Q: What is the target, and where does the binder sit?

A: It is a DUF6950 family protein from Gemmobacter. An 83-residue minibinder lies against an arginine-rich helix and nearby loops. Every structure and effect here comes from comparing computed models, with nothing measured.

Q: The target sequence is: MIEDIVAEVMARPFEWGEADCCTAACDVHLRLTGIDPMASYRGAYHGPRGALRLIRAEGGLPAMAARMAEAHGMRPCGWHPGALGLAQVRRQMALVIGLDQPGWWAGKTAGGYAPVREVVAAWRLL

The starting binder is: DPDEDVELVRTFMAGNPQLTIDLLREIIEQAKDKDPEAAEALREILESFLEAKRAGNADNEEVMRLLLENFSKEELASLVFDD

Modelled complex:
Amino acid sequence: MIEDIVAEVMARPFEWGEADCCTAACDVHLRLTGIDPMASYRGAYHGPRGALRLIRAEGGLPAMAARMAEAHGMRPCGWHPGALGLAQVRRQMALVIGLDQPGWWAGKTAGGYAPVREVVAAWRLL
Amino acid sequence: DPDEDVELVRTFMAGNPQLTIDLLREIIEQAKDKDPEAAEALREILESFLEAKRAGNADNEEVMRLLLENFSKEELASLVFDD
């Protein structure tokens, strides 16, 4: 079950650079597929200052996410189990991962994860 | 770099408010630990928010709540007005 992997990966406390919304979603994606969309960014930032500098350099999180997905051969899609999604979570854009339940996603929170129902974009390996 | 911190906060507060608040928390902690660059950045950020508030341009209630959780009103005044 994808949610079991999400629960395991996202249980650790939130930490920019190690267990944030982007790294946590991509950790699950890596676990499911063997492909890490964030491979080139691992270790490249720490803390919220570093995260913001990276997002600014990439032209915003939507552009960064699309570029990461394209670089790893991922294609745009709707909801799909294990897909990587871009969502607005608590007034902030974040990466989320598709759950087995149709139309549902999971996003990292401070101490775990929360369900997310809508994304503005999504990508998956075919 | 205090100028970069100010620019990051200005750039991202509207579109990435939680991430920007987390940056502000980090700046506050560094200022409380007597980092002079963080104190300068915090002063400039607070001045920018006060100017925006006087102009009616921003809802910064969460920023002010965070500052008041971490500083007395006297400390905040000291950062901005009694420098």

Each trial builds on the best design so far, the parent sequence. In the binder's second helix, L19 packs against target W16, P48, A51 and L52. Does L19->V do anything to binding?

A: Yes, predicted binding weakens greatly, and no reliable pose emerges. Valine is probably too short to span that hydrophobic patch.

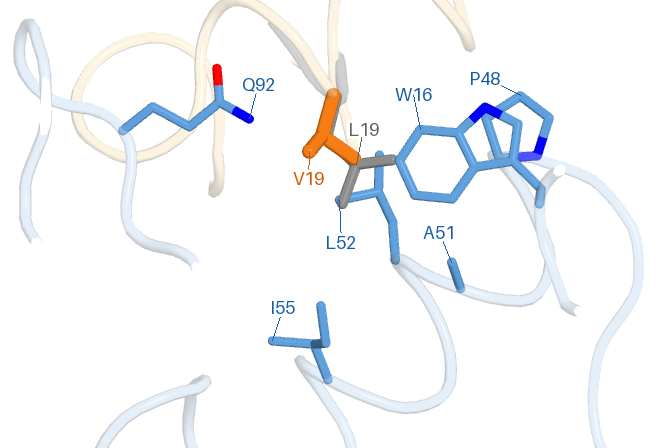
L19->V beside target W16, P48, A51 and L52, with the old side chain gray, the new one orange and target residues blue. Dashes in these pictures mark polar contacts in a single prediction; the text goes by what most predictions agree on, which may be fewer bonds.

Q: Binder D5, in the first helix, forms a salt bridge with target R49. If D5->W were the only change, would binding stay the same?

A: No, it is predicted to drop sharply, leaving the pose uncertain. Losing a negative charge beside this basic surface may be responsible.

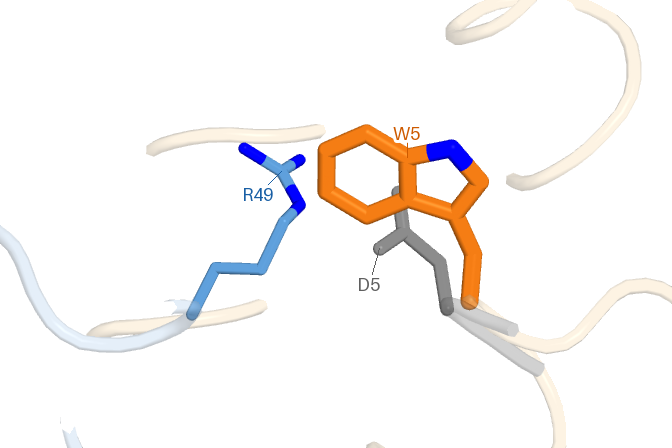
D5->W, overlaid on the parent pose, near target R49.

Q: Binder T20 only grazes target L52. Is T20->F deleterious?

A: Yes, severely so in the model, which finds no convincing placement. A large ring may crowd the interface's edge.

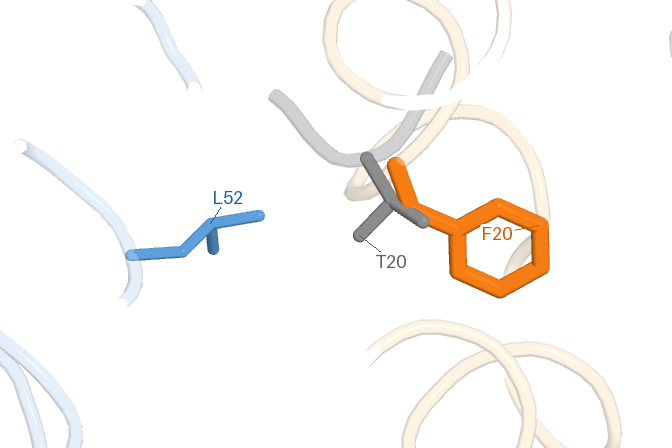
T20->F, overlaid on the parent pose, near target L52.

Q: Binder L8 rests on target L52 and R56. Does the L8->F variant gain or lose affinity?

A: It loses much of its predicted affinity. With no dependable pose, the cause is unclear.

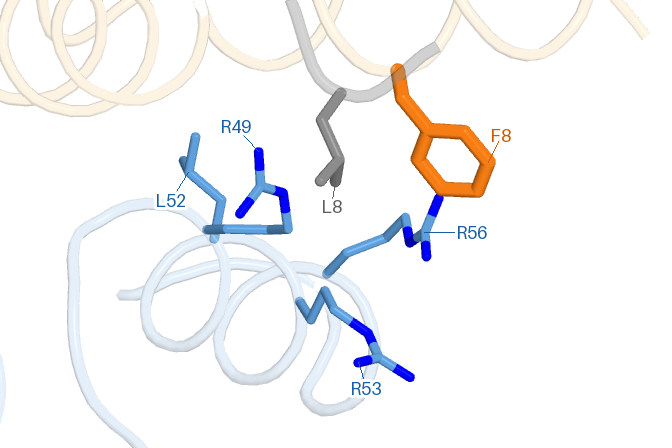
L8->F, overlaid on the parent pose, near target L52 and R56.

Q: Binder E7 brushes target R56. Does E7->R affect binding?

A: Yes, modelled binding is far weaker, with no settled pose. The target's arginines plausibly repel the added positive charge.

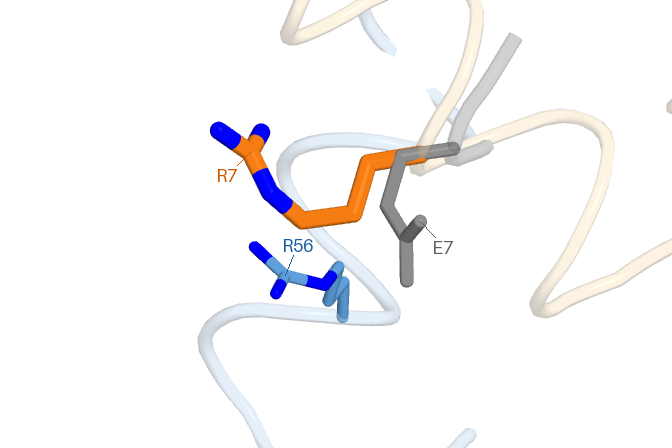
E7->R near target R56.

Q: Binder E4 packs on target R53 and forms salt bridges with R53 and R56. With E4->D alone, would binding stay the same?

A: No, it is predicted to increase, making this the parent sequence. D4 keeps both bridges but loses the packing. The shorter acid may pair with less loss of flexibility, though the contacts don't establish that.

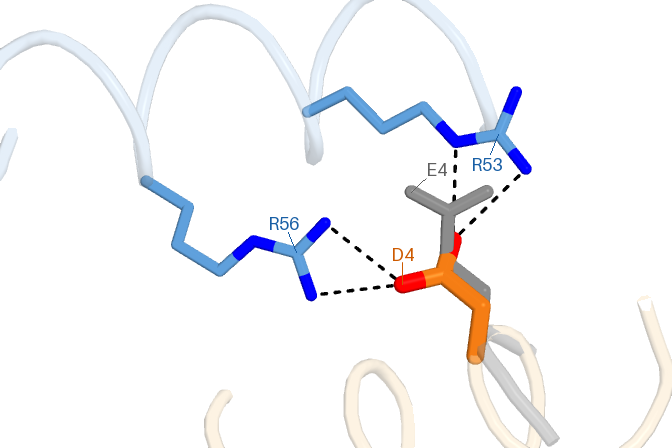
E4->D near target R53 and R56.

Q: Binder T20 skims target L52, D22 hydrogen-bonds to W16 and packs on W16 and P48, and E26 touches P48 and pairs with R49. Are T20->W, D22->F and E26->D together deleterious?

A: Yes, predicted binding collapses and the pose is unresolved. Phenylalanine cannot keep the hydrogen bond, and bulk at 20 was costly before, but blame cannot be divided.

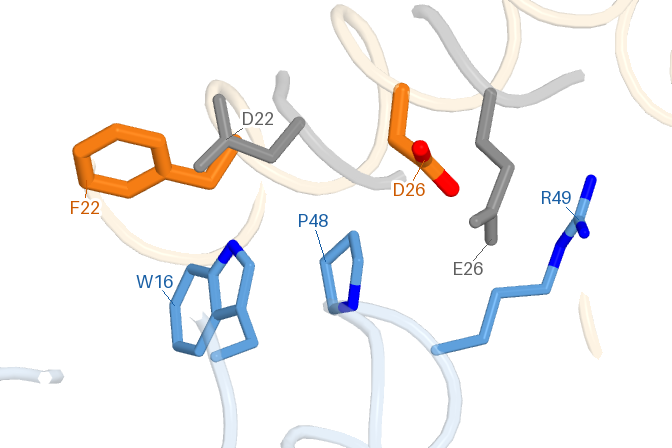
D22->F and E26->D near target W16, P48 and R49.

Q: Binder D4 pairs with target R53 and R56, L23 packs on P48, R49 and L52, and E26 pairs with R49. Does a variant with D4->S, L23->E and E26->Y gain or lose affinity?

A: It suffers a large predicted loss, without a trustworthy pose. Removing two bridging acids could hurt, as could burying a charge at 23.

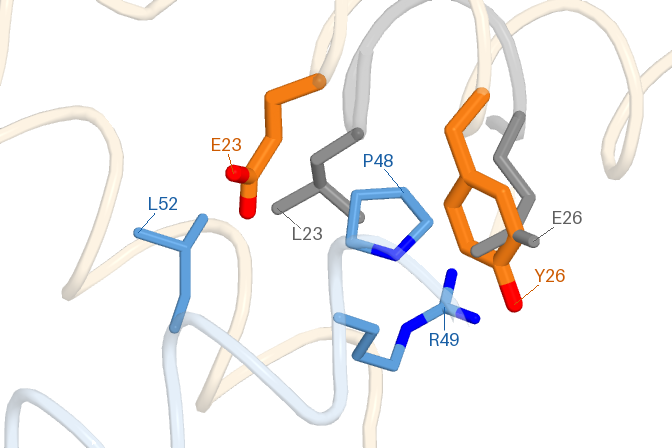
L23->E and E26->Y, overlaid on the parent pose, near target P48, R49 and L52.

Q: Binder loop residue N16 lightly touches target Q92 and M93. Does N16->H do anything?

A: Yes, it weakens predicted binding. H16 makes no lasting contact, and the binder shifts. Its D4 loses both bridges, D5 switches from target R49 to R56, and E7 pairs with target R91. Binder R10 also nears R91, which may add repulsion.

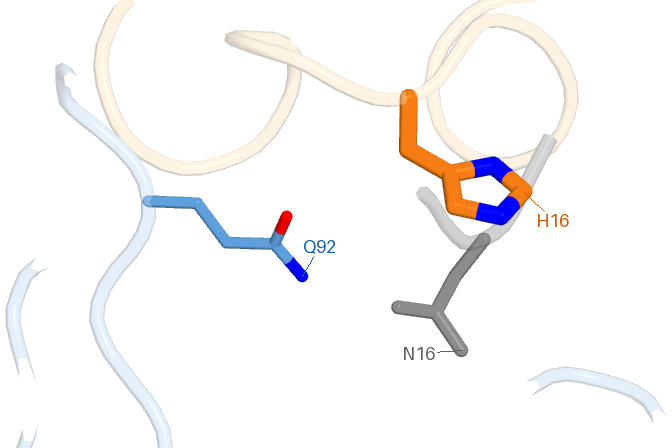
N16->H near target Q92, with the old binder overlaid on the new pose.

Q: Binder D5 and E26 both pair with target R49, which binder I27 just reaches. With D5->N, E26->L and I27->V, would binding stay the same?

A: No, the prediction falls steeply and gives no firm pose. R49 loses both acidic partners, a likely cause, although no mutation is isolated.

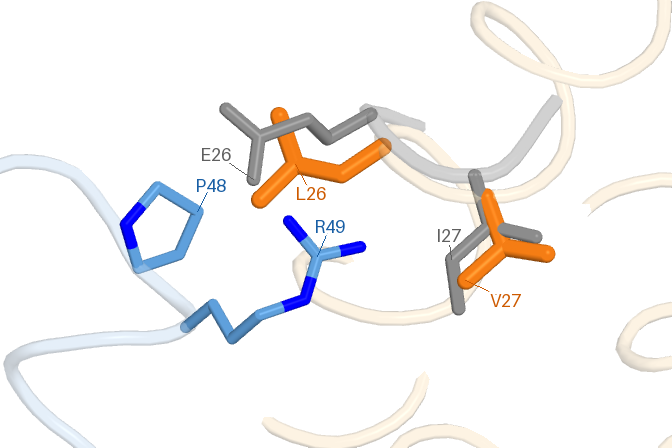
E26->L and I27->V, overlaid on the parent pose, near target P48 and R49.

Q: Binder L19 still covers target W16, P48, A51 and L52. Is L19->M deleterious?

A: No, it is about neutral in the model, so the parent sequence stays. M19 packs on W16, L52 and I55. Methionine apparently has the reach that valine lacks.

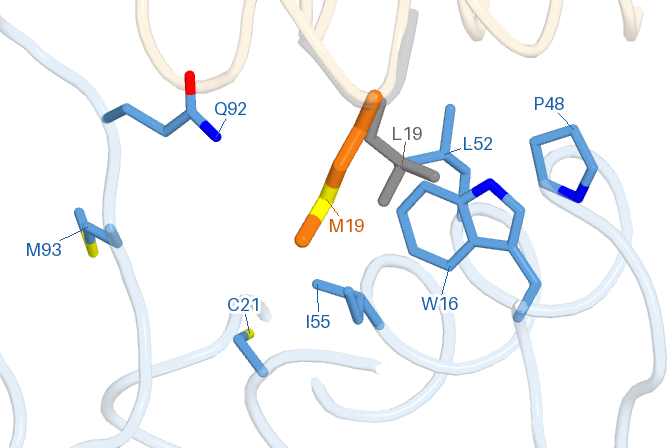
L19->M near target W16, P48, L52 and I55.

Q: Binder L8 now contacts target L52, R53 and R56, F12 contacts L52, I55 and R56, and L19 is unchanged. Does combining L8->W, F12->E and L19->M gain or lose affinity?

A: It gains predicted affinity, and all three mutations carry forward. The binder repositions: W8 lies on target I55, R56, G59 and G60, E12 on L52, and M19 on W16 and P48. Binder D4 loses its bridges, D5 trades R49 for R56, and binder A14 and N16 pack on target R91 and Q92.

The glycines may leave room for a broad, flat ring. Yet phenylalanine at 8 fared badly alone, so the gain may depend on the combination.

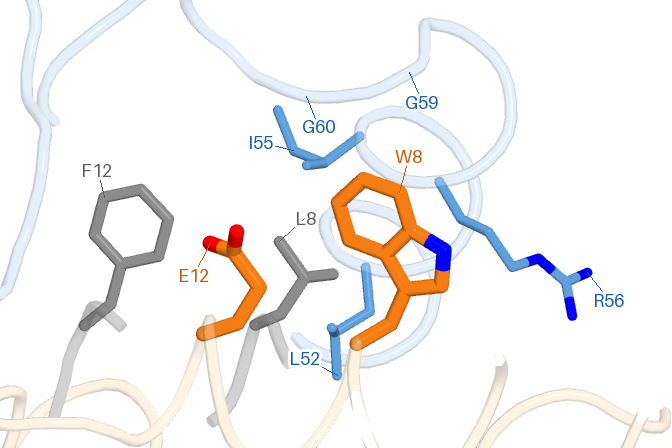
L8->W and F12->E near target L52, I55, R56, G59 and G60, with the old binder overlaid on the new pose.

Q: Binder E37, in the third helix, has no stable target contact. Does E37->K do anything?

A: Yes, it strengthens predicted binding and joins the parent sequence. K37 also stays clear of the target, so contacts don't explain the gain.

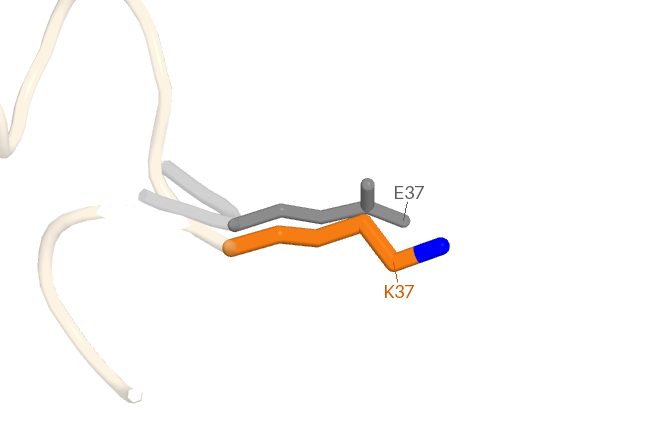
E37->K, with no target residue close enough to draw.

Q: Binder D4 no longer holds any target residue. With D4->E, would binding stay the same?

A: Yes, roughly, by prediction, and D4 is retained. E4 makes no steady contact either, so length presumably matters little in this pose.

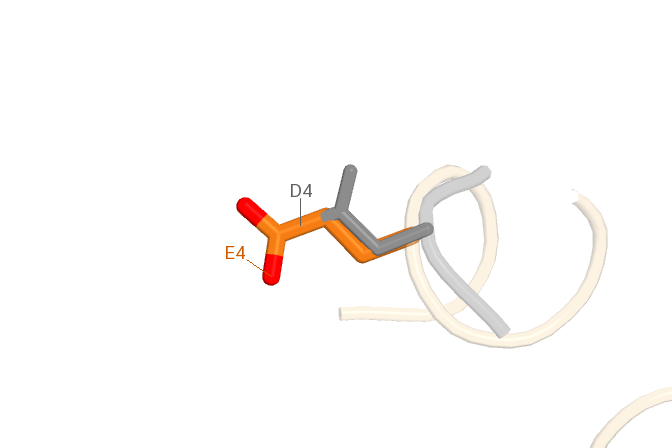
D4->E, with no target residue close enough to draw.

Q: Binder I27 now packs on target R49. Is I27->E deleterious?

A: Yes, strongly, in the prediction. E27 keeps that packing and adds a salt bridge to R49, while binder V80 meets target L52. However, binder W8 loses target I55 and L23 loses L52. The bridge seemingly cannot repay the disturbed hydrophobic packing.

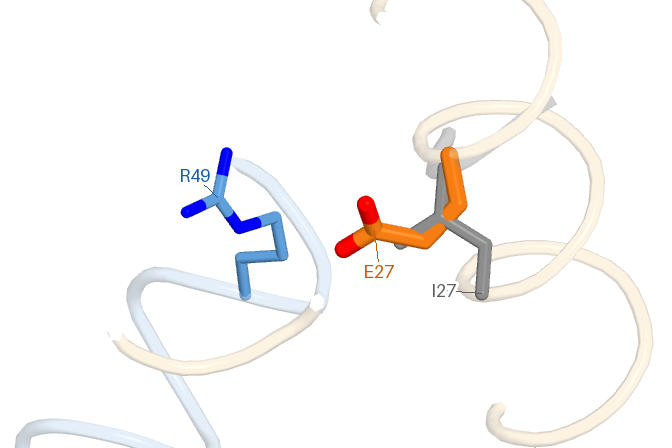
I27->E near target R49.

Q: Binder R10 has no persistent target contact, E12 packs on target L52 and I55, and Q18 on F14. Do R10->Q, E12->M and Q18->N gain or lose affinity?

A: Together they lose predicted affinity. Q10 stays free, M12 adds target A51, and N18 keeps F14. Binder G15 gains a backbone hydrogen bond with target M93, binder N16 moves from Q92 to W16, and Q30 stops packing on R49. These contacts give no clear explanation.

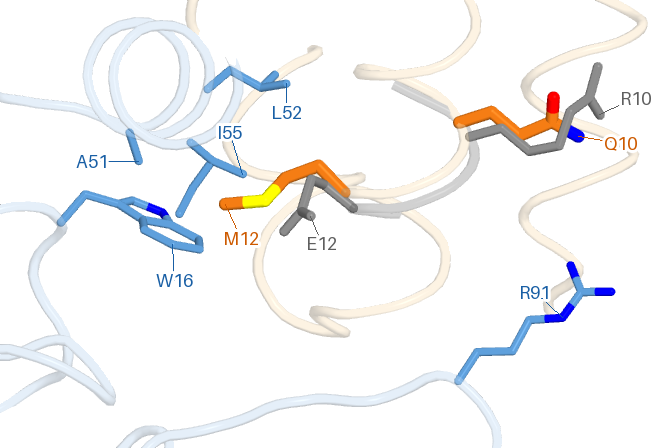
E12->M and R10->Q near target A51, L52, I55 and R91.

Q: Binder R10 remains free, M19 packs on target W16, P48 and L52, and I27 on R49. Do R10->W, M19->V and I27->Y affect binding?

A: Yes, computed binding is much weaker, with no credible pose. Valine at 19 is a suspect, given its earlier result, but the others may contribute.

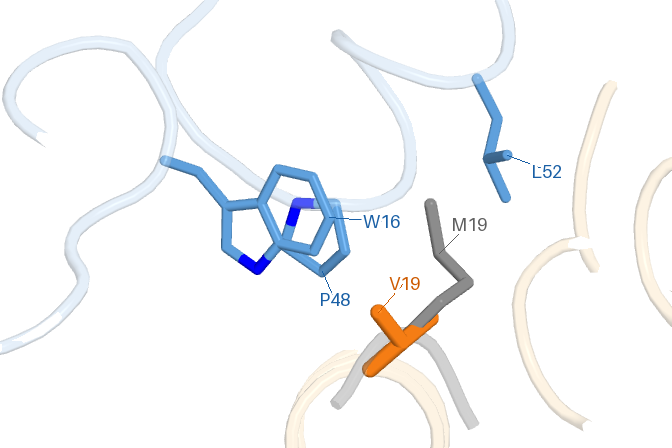
M19->V near target W16, P48 and L52.

Q: Binder D5 pairs with target R56, while I27 and Q30 pack on R49, Q30 also hydrogen-bonding to it. With D5->N, I27->L and Q30->K, would binding stay the same?

A: No, a large decrease is predicted, and the placement is uncertain. Removing an acid and putting lysine beside R49 probably both work against this basic site.

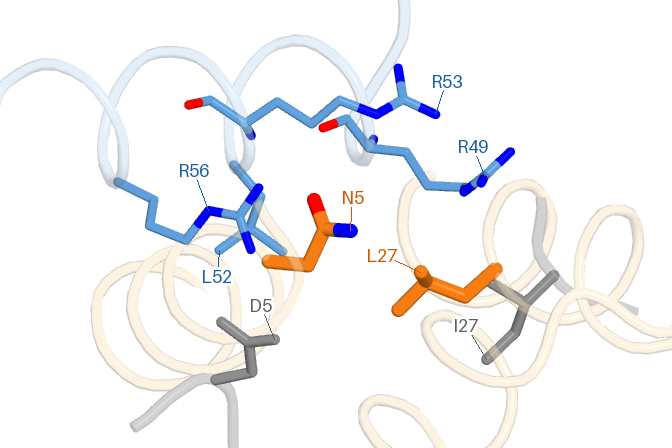
D5->N and I27->L, overlaid on the parent pose, near target R49 and R56.

Q: Which design is best overall?

A: The one carrying E4->D, L8->W, F12->E, L19->M and E37->K. It is predicted to bind far better than the start, with a confidently modelled interface.

Its sequence is: DPDDDVEWVRTEMAGNPQMTIDLLREIIEQAKDKDPKAAEALREILESFLEAKRAGNADNEEVMRLLLENFSKEELASLVFDD

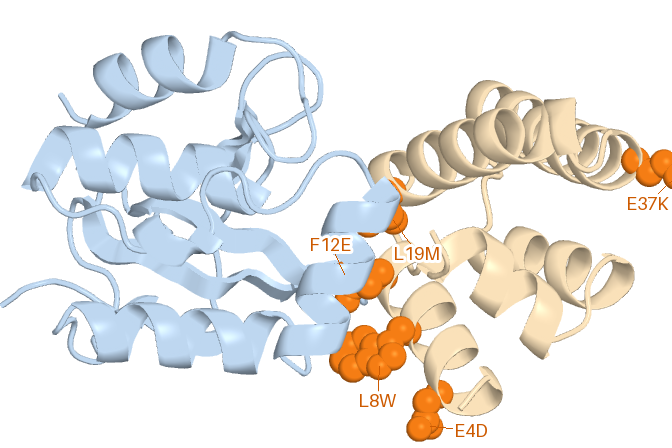
The final complex, with the target pale blue, the binder pale orange and changed side chains as orange spheres.

Q: What does this target want from a binder?

A: The predictions favor hydrophobic packing bordered by acidic and polar groups. Binder position 19 suits leucine or methionine against target W16, P48 and L52, with L23 and I27 extending the packing over L52 and R49. W8 covers target I55, R56, G59 and G60, but is supported only alongside E12 and M19.

Around these, binder D5 pairs with target R56, D22 hydrogen-bonds to W16, and E26 and Q30 hold R49. Binder E61 pairs with target R91, and residues 79 to 83 engage R49 and R53, though no trial varies them.

The predictions disfavor valine at 19, aromatic bulk at 20, losing the acid at 5 and adding positive charge near the arginines. Acids still need the right place: at 27, even a new salt bridge comes with a large predicted loss.